Design review of a nanobody against a HIT domain-containing protein

The starting design is a nanobody that sits across a patch of strands and loops on a HIT domain-containing protein from Methanomicrobiales. All effects described here come from predicted structures evaluated at the interface, and none is measured. Residues are numbered sequentially along each chain, not by an antibody scheme.

Target sequence: MLLANDLAYARFDLYPVSPGHLLLIPFRHVASFFEATEAEQAALLSLVHDARRLLDERYAPDGYNIGVNIGAAAGQSVMHLHVHVIPRYVGDMEDPKGGVRGVIPGRRGY

Starting design: QVQLQESGGGLVQAGGSLRLSCAASGSDISNYVAGWYRQAPGKQREFVAISWGDFTHYAGSVKGRFTISRDNAKNTVYLQMNSLEPEDTAVYYCNVDKNLDFYWGQGTQVTVSA

In silico complex, binder last:
Amino acid sequence: MLLANDLAYARFDLYPVSPGHLLLIPFRHVASFFEATEAEQAALLSLVHDARRLLDERYAPDGYNIGVNIGAAAGQSVMHLHVHVIPRYVGDMEDPKGGVRGVIPGRRGY
Amino acid sequence: QVQLQESGGGLVQAGGSLRLSCAASGSDISNYVAGWYRQAPGKQREFVAISWGDFTHYAGSVKGRFTISRDNAKNTVYLQMNSLEPEDTAVYYCNVDKNLDFYWGQGTQVTVSA
Repeated sequence: MLLANDLAYARFDLYPVSPGHLLLIPFRHVASFFEATEAEQAALLSLVHDARRLLDERYAPDGYNIGVNIGAAAGQSVMHLHVHVIPRYVGDMEDPKGGVRGVIPGRRGY
Repeated sequence: QVQLQESGGGLVQAGGSLRLSCAASGSDISNYVAGWYRQAPGKQREFVAISWGDFTHYAGSVKGRFTISRDNAKNTVYLQMNSLEPEDTAVYYCNVDKNLDFYWGQGTQVTVSA
């Protein structure tokens, strides 16, 4: 399943973290969210909403993590901007508290 | 790795038609997003059309005039361009999104004369 608007498209990650993991990708080659135009950022946010609607219907997840890796220090390995939309399901990990804080695994808890 | 070879470009008068082909080798592309982009002189490369399975999407400026299609048995993507206008003059590039590894062809020139 593919979603798109004027400036961006969404597709499933080929190596998904969870069932329904989507990548949202601008058509223009740009590496960083901060280098995207305001229109492109708005188009990506619009796709986040469309993705949620699709994923709610198809996978009925219990939650979501949404994020962007910007720069090698944050783990960006492909220099074309992509937004992750990762559906989450009760029981998919032990103790998920902290969510995106887990980008530094030992610092997730609080 | 994927190699992409465009063909079918040329000179055409306004109102005319062309069909571009993009033959892929090195990998089966039937499960990847494939598309067409174009770049006019002095401008940034811009989106034209994408295809994934039965899903297609077009830039507003070409919608209704251009049609993307695929022949998975030939590992080939097509762009049928009808009702061509001088503003469609550009180098057209085929693109494949293989796990965020973006492959591009060398491009084929399309020139639309008034």

The binder's CDR2 covers the target's N-terminal stretch, while its framework residues Y37 and F47 lie against target F27. V33 in CDR1 and D97 in CDR3 meet the target's strand residues Y9 and R11, and the rest of CDR3 reaches from target L14 across to H80 and H82. Each candidate makes one change to the parent sequence, meaning the best design so far.

The first candidate is K98->D, which reverses the charge of a CDR3 residue that has no consistent contact with the target. Predicted binding moves sharply downward, and the complex can no longer be modelled reliably. Lost contacts do not explain this, but an aspartate between binder D97 and D101 may unsettle the loop by concentrating negative charge.

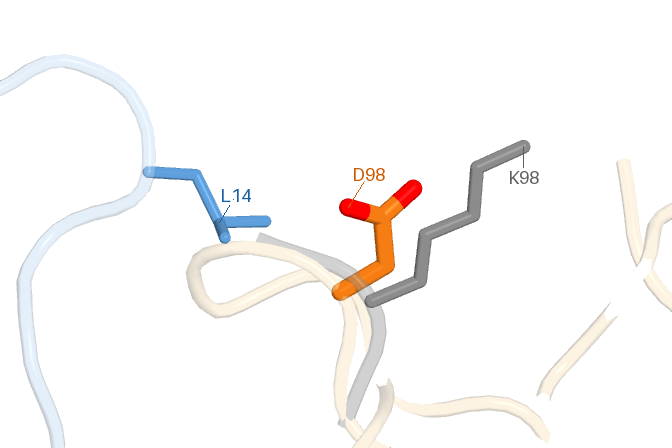
K98->D near target L14, laid onto the parent's pose, with the old side chain gray, the new one orange and target residues blue. Throughout, dashed lines are the polar contacts of just the one model drawn; the text follows the consensus of the predictions, so the two can differ.

L100->V shortens the CDR3 leucine that nestles among target L23, I25, V78 and H82. The binder with this change is a weaker predicted hit than the parent sequence. It sits in a different pose, with V100 only grazing target F12. Valine is still hydrophobic, but probably too short to fill this pocket.

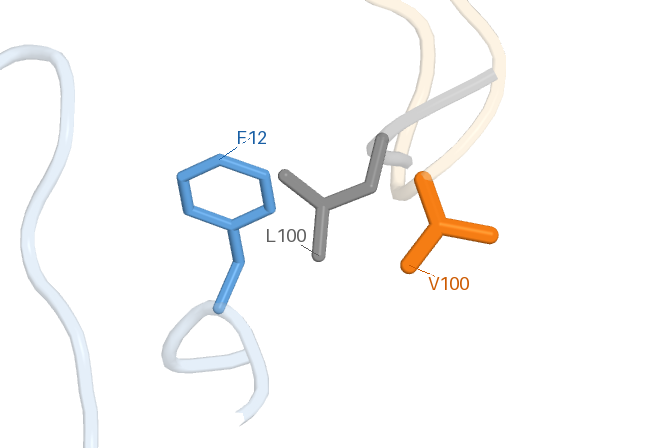
L100->V and target F12, with the parent laid onto the candidate's pose.

D97->E lengthens the acid that hydrogen-bonds to target Y9 and lies against target R11, forming a salt bridge. Relative to the parent sequence, this makes a poorer predicted binder. The pose shifts, and E97 instead touches and hydrogen-bonds to target Y59. Since the charge is unchanged, the original site seems to need aspartate's shorter reach.

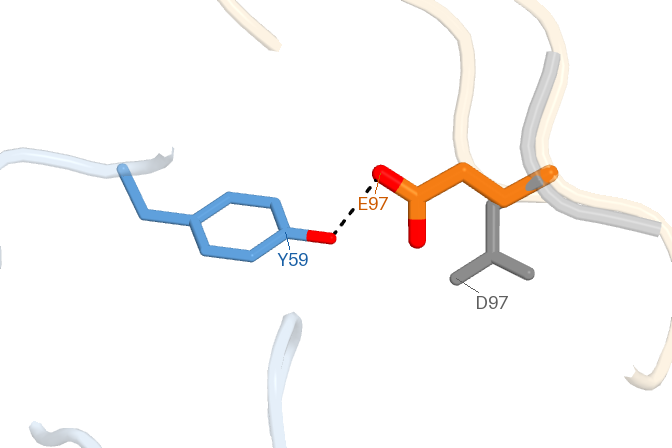
D97->E and target Y59, with the parent laid onto the candidate's pose.

F55->L replaces a CDR2 aromatic ring that rests on target L2. Predicted binding moves sharply upward. L55 touches both M1 and L2 of the target, while binder W52 gives up its contact with M1. A less bulky side chain may fit more easily against the end of the target chain. This candidate becomes the parent sequence.

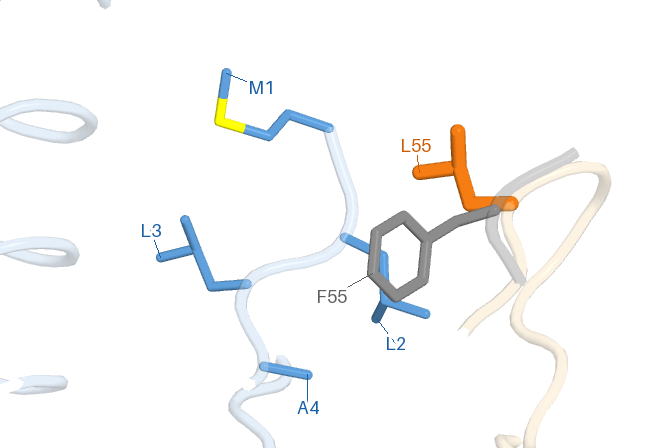
F55->L beside target M1, L2, L3 and A4.

L100->A cuts the leucine that meets target L23, I25, V78 and H82 down to a methyl group. The result is a weaker predicted hit than the parent sequence. The binder again moves, leaving A100 against target F12. As with valine, the likely cause is an underfilled pocket.

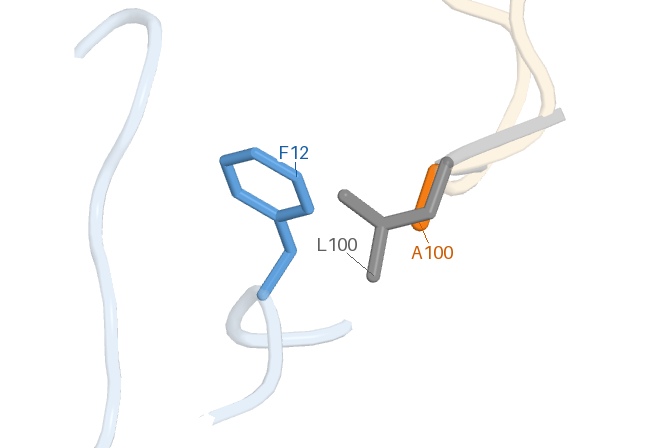
L100->A and target F12, with the parent laid onto the candidate's pose.

N99->Y puts a large ring in place of the CDR3 asparagine that lies along target L14 and Y15. Compared with the parent sequence, this is predicted to be a much poorer binder. No dependable placement emerges, so there are no new contacts to interpret. Tyrosine may be too bulky beside this target loop.

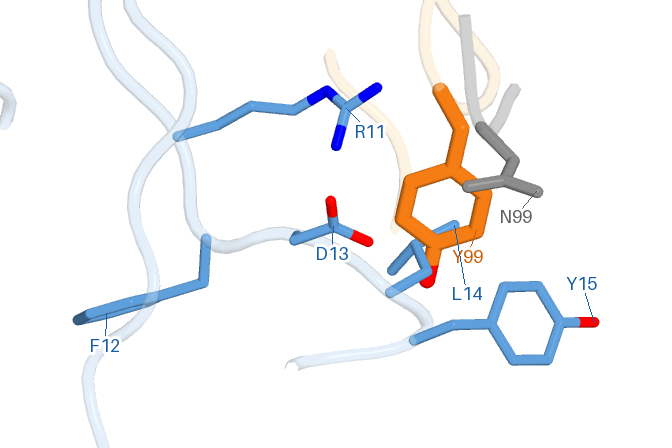
N99->Y, laid onto the parent's pose, beside target R11, F12, D13, L14 and Y15.

L55->K introduces a charge where the leucine touches target M1 and L2. Predicted binding moves in neither direction to any real extent, and the parent keeps L55. K55 still contacts L2, plausibly through its aliphatic stem, and binder W52 regains M1. The position seems open enough to accommodate a charged tip.

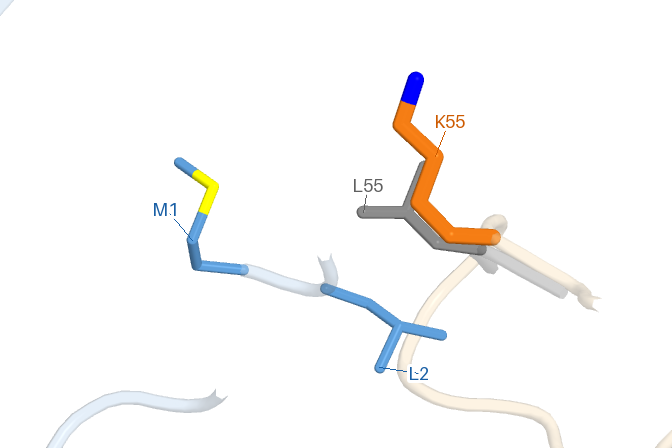
L55->K beside target M1 and L2.

F102->L removes the CDR3 ring that lies against target H80. This candidate is a much weaker predicted hit than the parent sequence. It adopts another pose, with L102 against target R58. The trade that helped at position 55 does not transfer here, perhaps because histidine pairs better with a flat aromatic face.

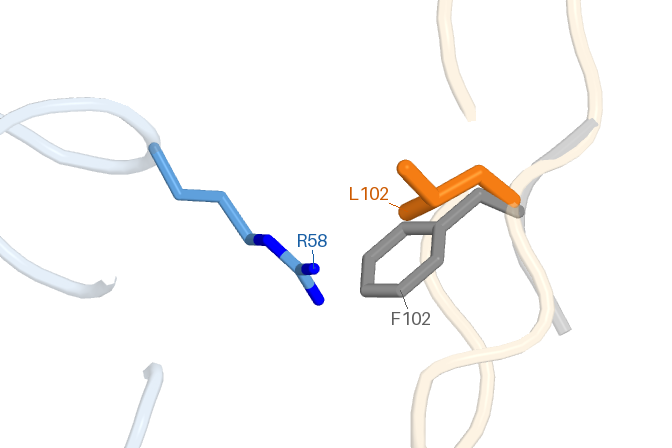
F102->L and target R58, with the parent laid onto the candidate's pose.

W52->M swaps the CDR2 tryptophan touching target L2, R11 and F12 for a slender, flexible side chain. The change makes a much better predicted binder than the parent sequence. M52 retains only the contact with L2, so the contacts alone do not account for the gain. Relief of crowding is one possibility. The parent sequence now carries both F55->L and W52->M.

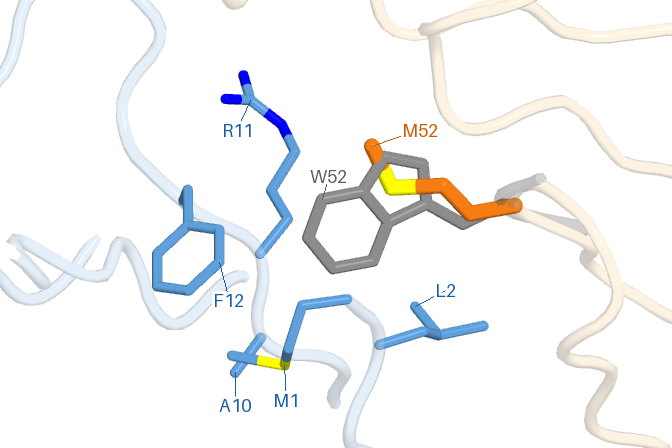
W52->M beside target M1, L2, A10, R11 and F12.

D97->G deletes the side chain that engages target Y9 and R11. Predicted binding falls steeply, and the binder finds no trustworthy position on the target. Glycine supplies neither the hydrogen bond nor the salt bridge and may also loosen CDR3. Together with the glutamate result, this suggests that both the acid and its placement matter.

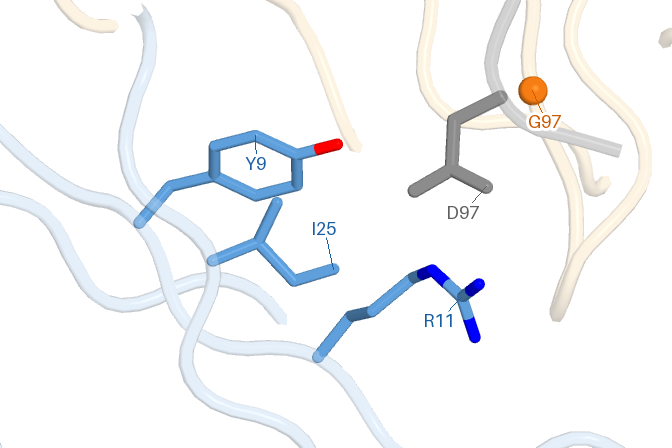
D97->G, laid onto the parent's pose, near target Y9, R11 and I25.

L55->P places a backbone-constraining residue in CDR2, where the leucine meets target M1 and L2. The predicted hit is comparable to the parent sequence, which stays as it is. P55 touches L2 alone. Since lysine and proline both lose M1 at no clear cost, that contact is unlikely to explain leucine's advantage over phenylalanine, and shedding the aromatic ring fits better.

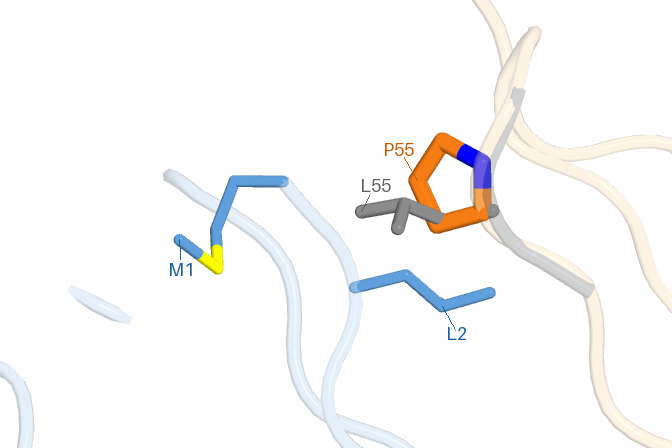
L55->P beside target M1 and L2.

S51->W enlarges a CDR2 serine that only brushes target L2. Against the parent sequence, it gives a much poorer predicted binder. W51 makes no lasting contact with the target, while binder I50 loses target L2 and binder L55 loses target M1. The added bulk probably displaces its neighbours without contributing anything itself.

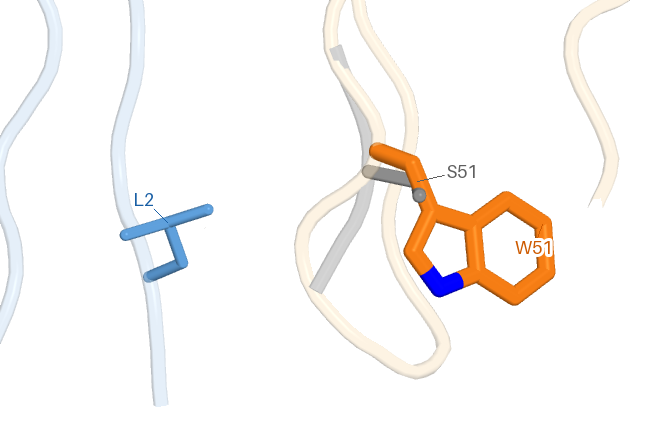
S51->W near target L2.

N99->Y returns, now on the parent that carries M52, again replacing the asparagine against target L14 and Y15. Predicted binding drops sharply. This time Y99 can be placed, against target R11 and L14, but it leaves Y15. Binder Y32 also loses target L14, and binder V33 loses target R11. The ring appears to take over surface that CDR1 already uses, consistent with crowding in both backgrounds.

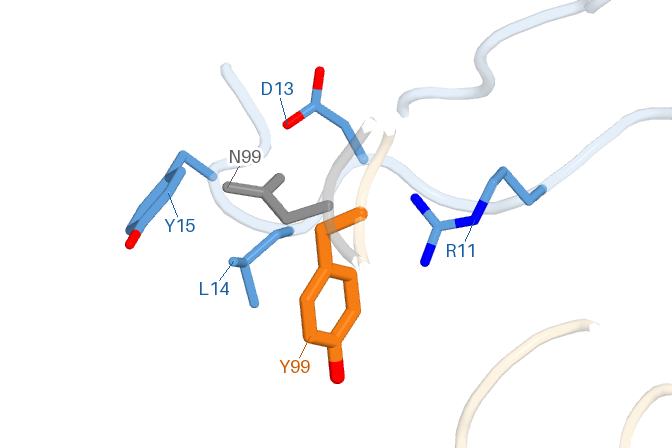
N99->Y beside target R11, D13, L14 and Y15.

F102->N puts a small polar amide in place of the ring against target H80. The binder is a far weaker predicted hit than the parent sequence, and its position on the target becomes uncertain. Neither an aliphatic nor a polar replacement stands in for phenylalanine, which supports a role for the ring's size and shape.

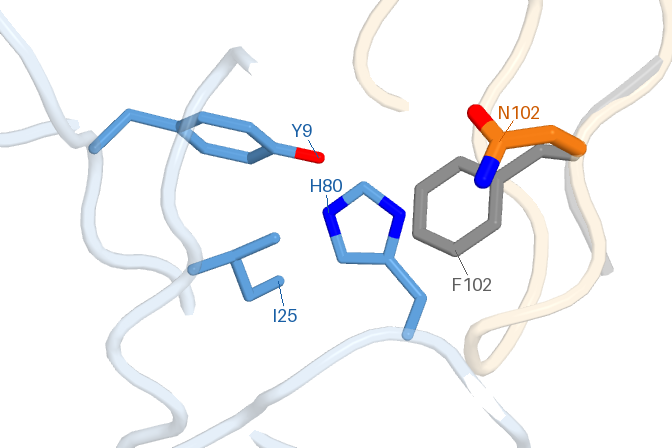
F102->N, laid onto the parent's pose, near target Y9, I25 and H80.

L100->M offers a longer, unbranched side chain to the pocket of target L23, I25, V78 and H82. The candidate is predicted to bind about as well as the parent sequence, so L100 stays. M100 keeps all of these contacts and also reaches target H80. Methionine seems to supply the hydrophobic length that valine and alanine lack, though the extra contact brings no clear benefit.

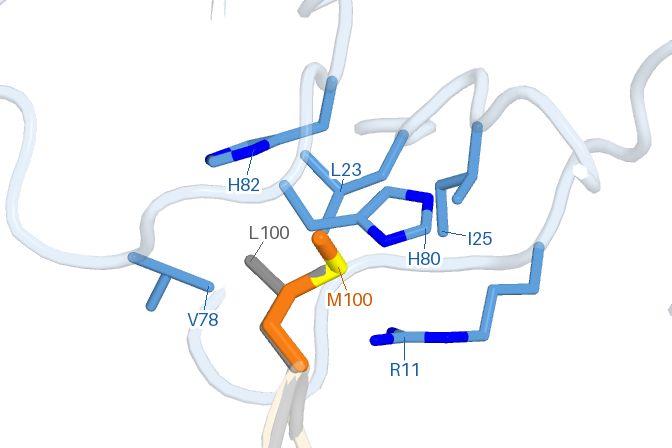
L100->M among target R11, L23, I25, V78, H80 and H82.

L100->N brings a polar group of roughly leucine's shape to the same pocket. Predicted binding heads steeply downward. The pose changes, with N100 against target R11 and hydrogen-bonded to the backbone of target F12. Burying an amide among hydrocarbon side chains is costly, so the pocket probably needs nonpolar character as well as size.

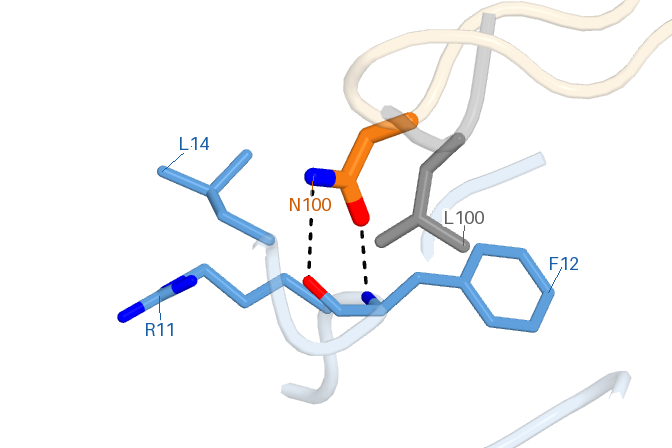
L100->N and target R11, F12 and L14, with the parent laid onto the candidate's pose.

V33->R puts a long, positive side chain in place of the CDR1 valine that touches target Y9 and R11. This is a much weaker predicted hit than the parent sequence, and no convincing complex forms in the model. Arginine may both overfill the space and repel target R11, and this candidate cannot separate those effects.

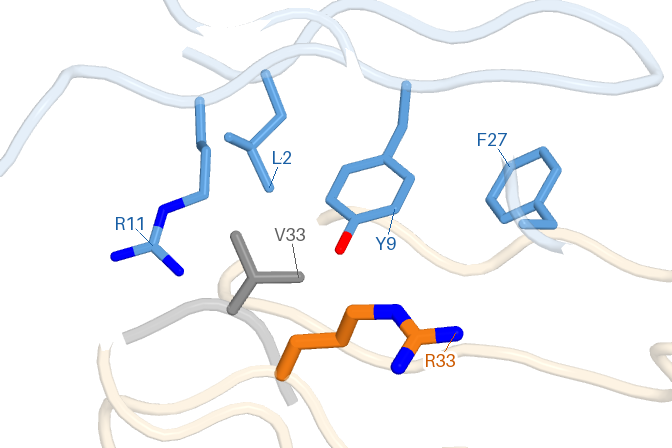
V33->R near target L2, Y9, R11 and F27.

The best design overall carries F55->L and W52->M. It has a confidently modelled interface and is predicted to bind much better than the starting design.

Final design: QVQLQESGGGLVQAGGSLRLSCAASGSDISNYVAGWYRQAPGKQREFVAISMGDLTHYAGSVKGRFTISRDNAKNTVYLQMNSLEPEDTAVYYCNVDKNLDFYWGQGTQVTVSA

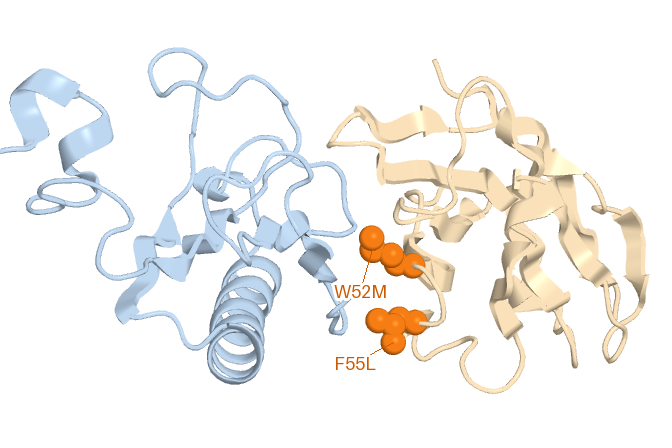
The final complex, with the target pale blue, the binder pale orange and the side chains that differ from the start as orange spheres.

The predictions favor a closely fitted CDR3: aspartate at binder position 97 for target Y9 and R11, a compact asparagine at 99 along target L14 and Y15, leucine or methionine at 100 for the pocket of target L23, I25, V78 and H82, and phenylalanine at 102 against target H80. They also favor keeping binder K98, V33 and S51. Binder Y37, F47 and I50 on target F27, and binder H57 with its hydrogen bond to the backbone of target N5, persist in the final model, but no candidate tests them.

Near the target's N-terminus, the predictions favor lighter, non-aromatic side chains, with methionine at binder position 52 and leucine at 55, where lysine or proline does about as well. They disfavor large rings at 51 and 99, arginine at 33, aspartate at 98, a longer or missing acid at 97, short or polar residues at 100, and loss of the ring at 102.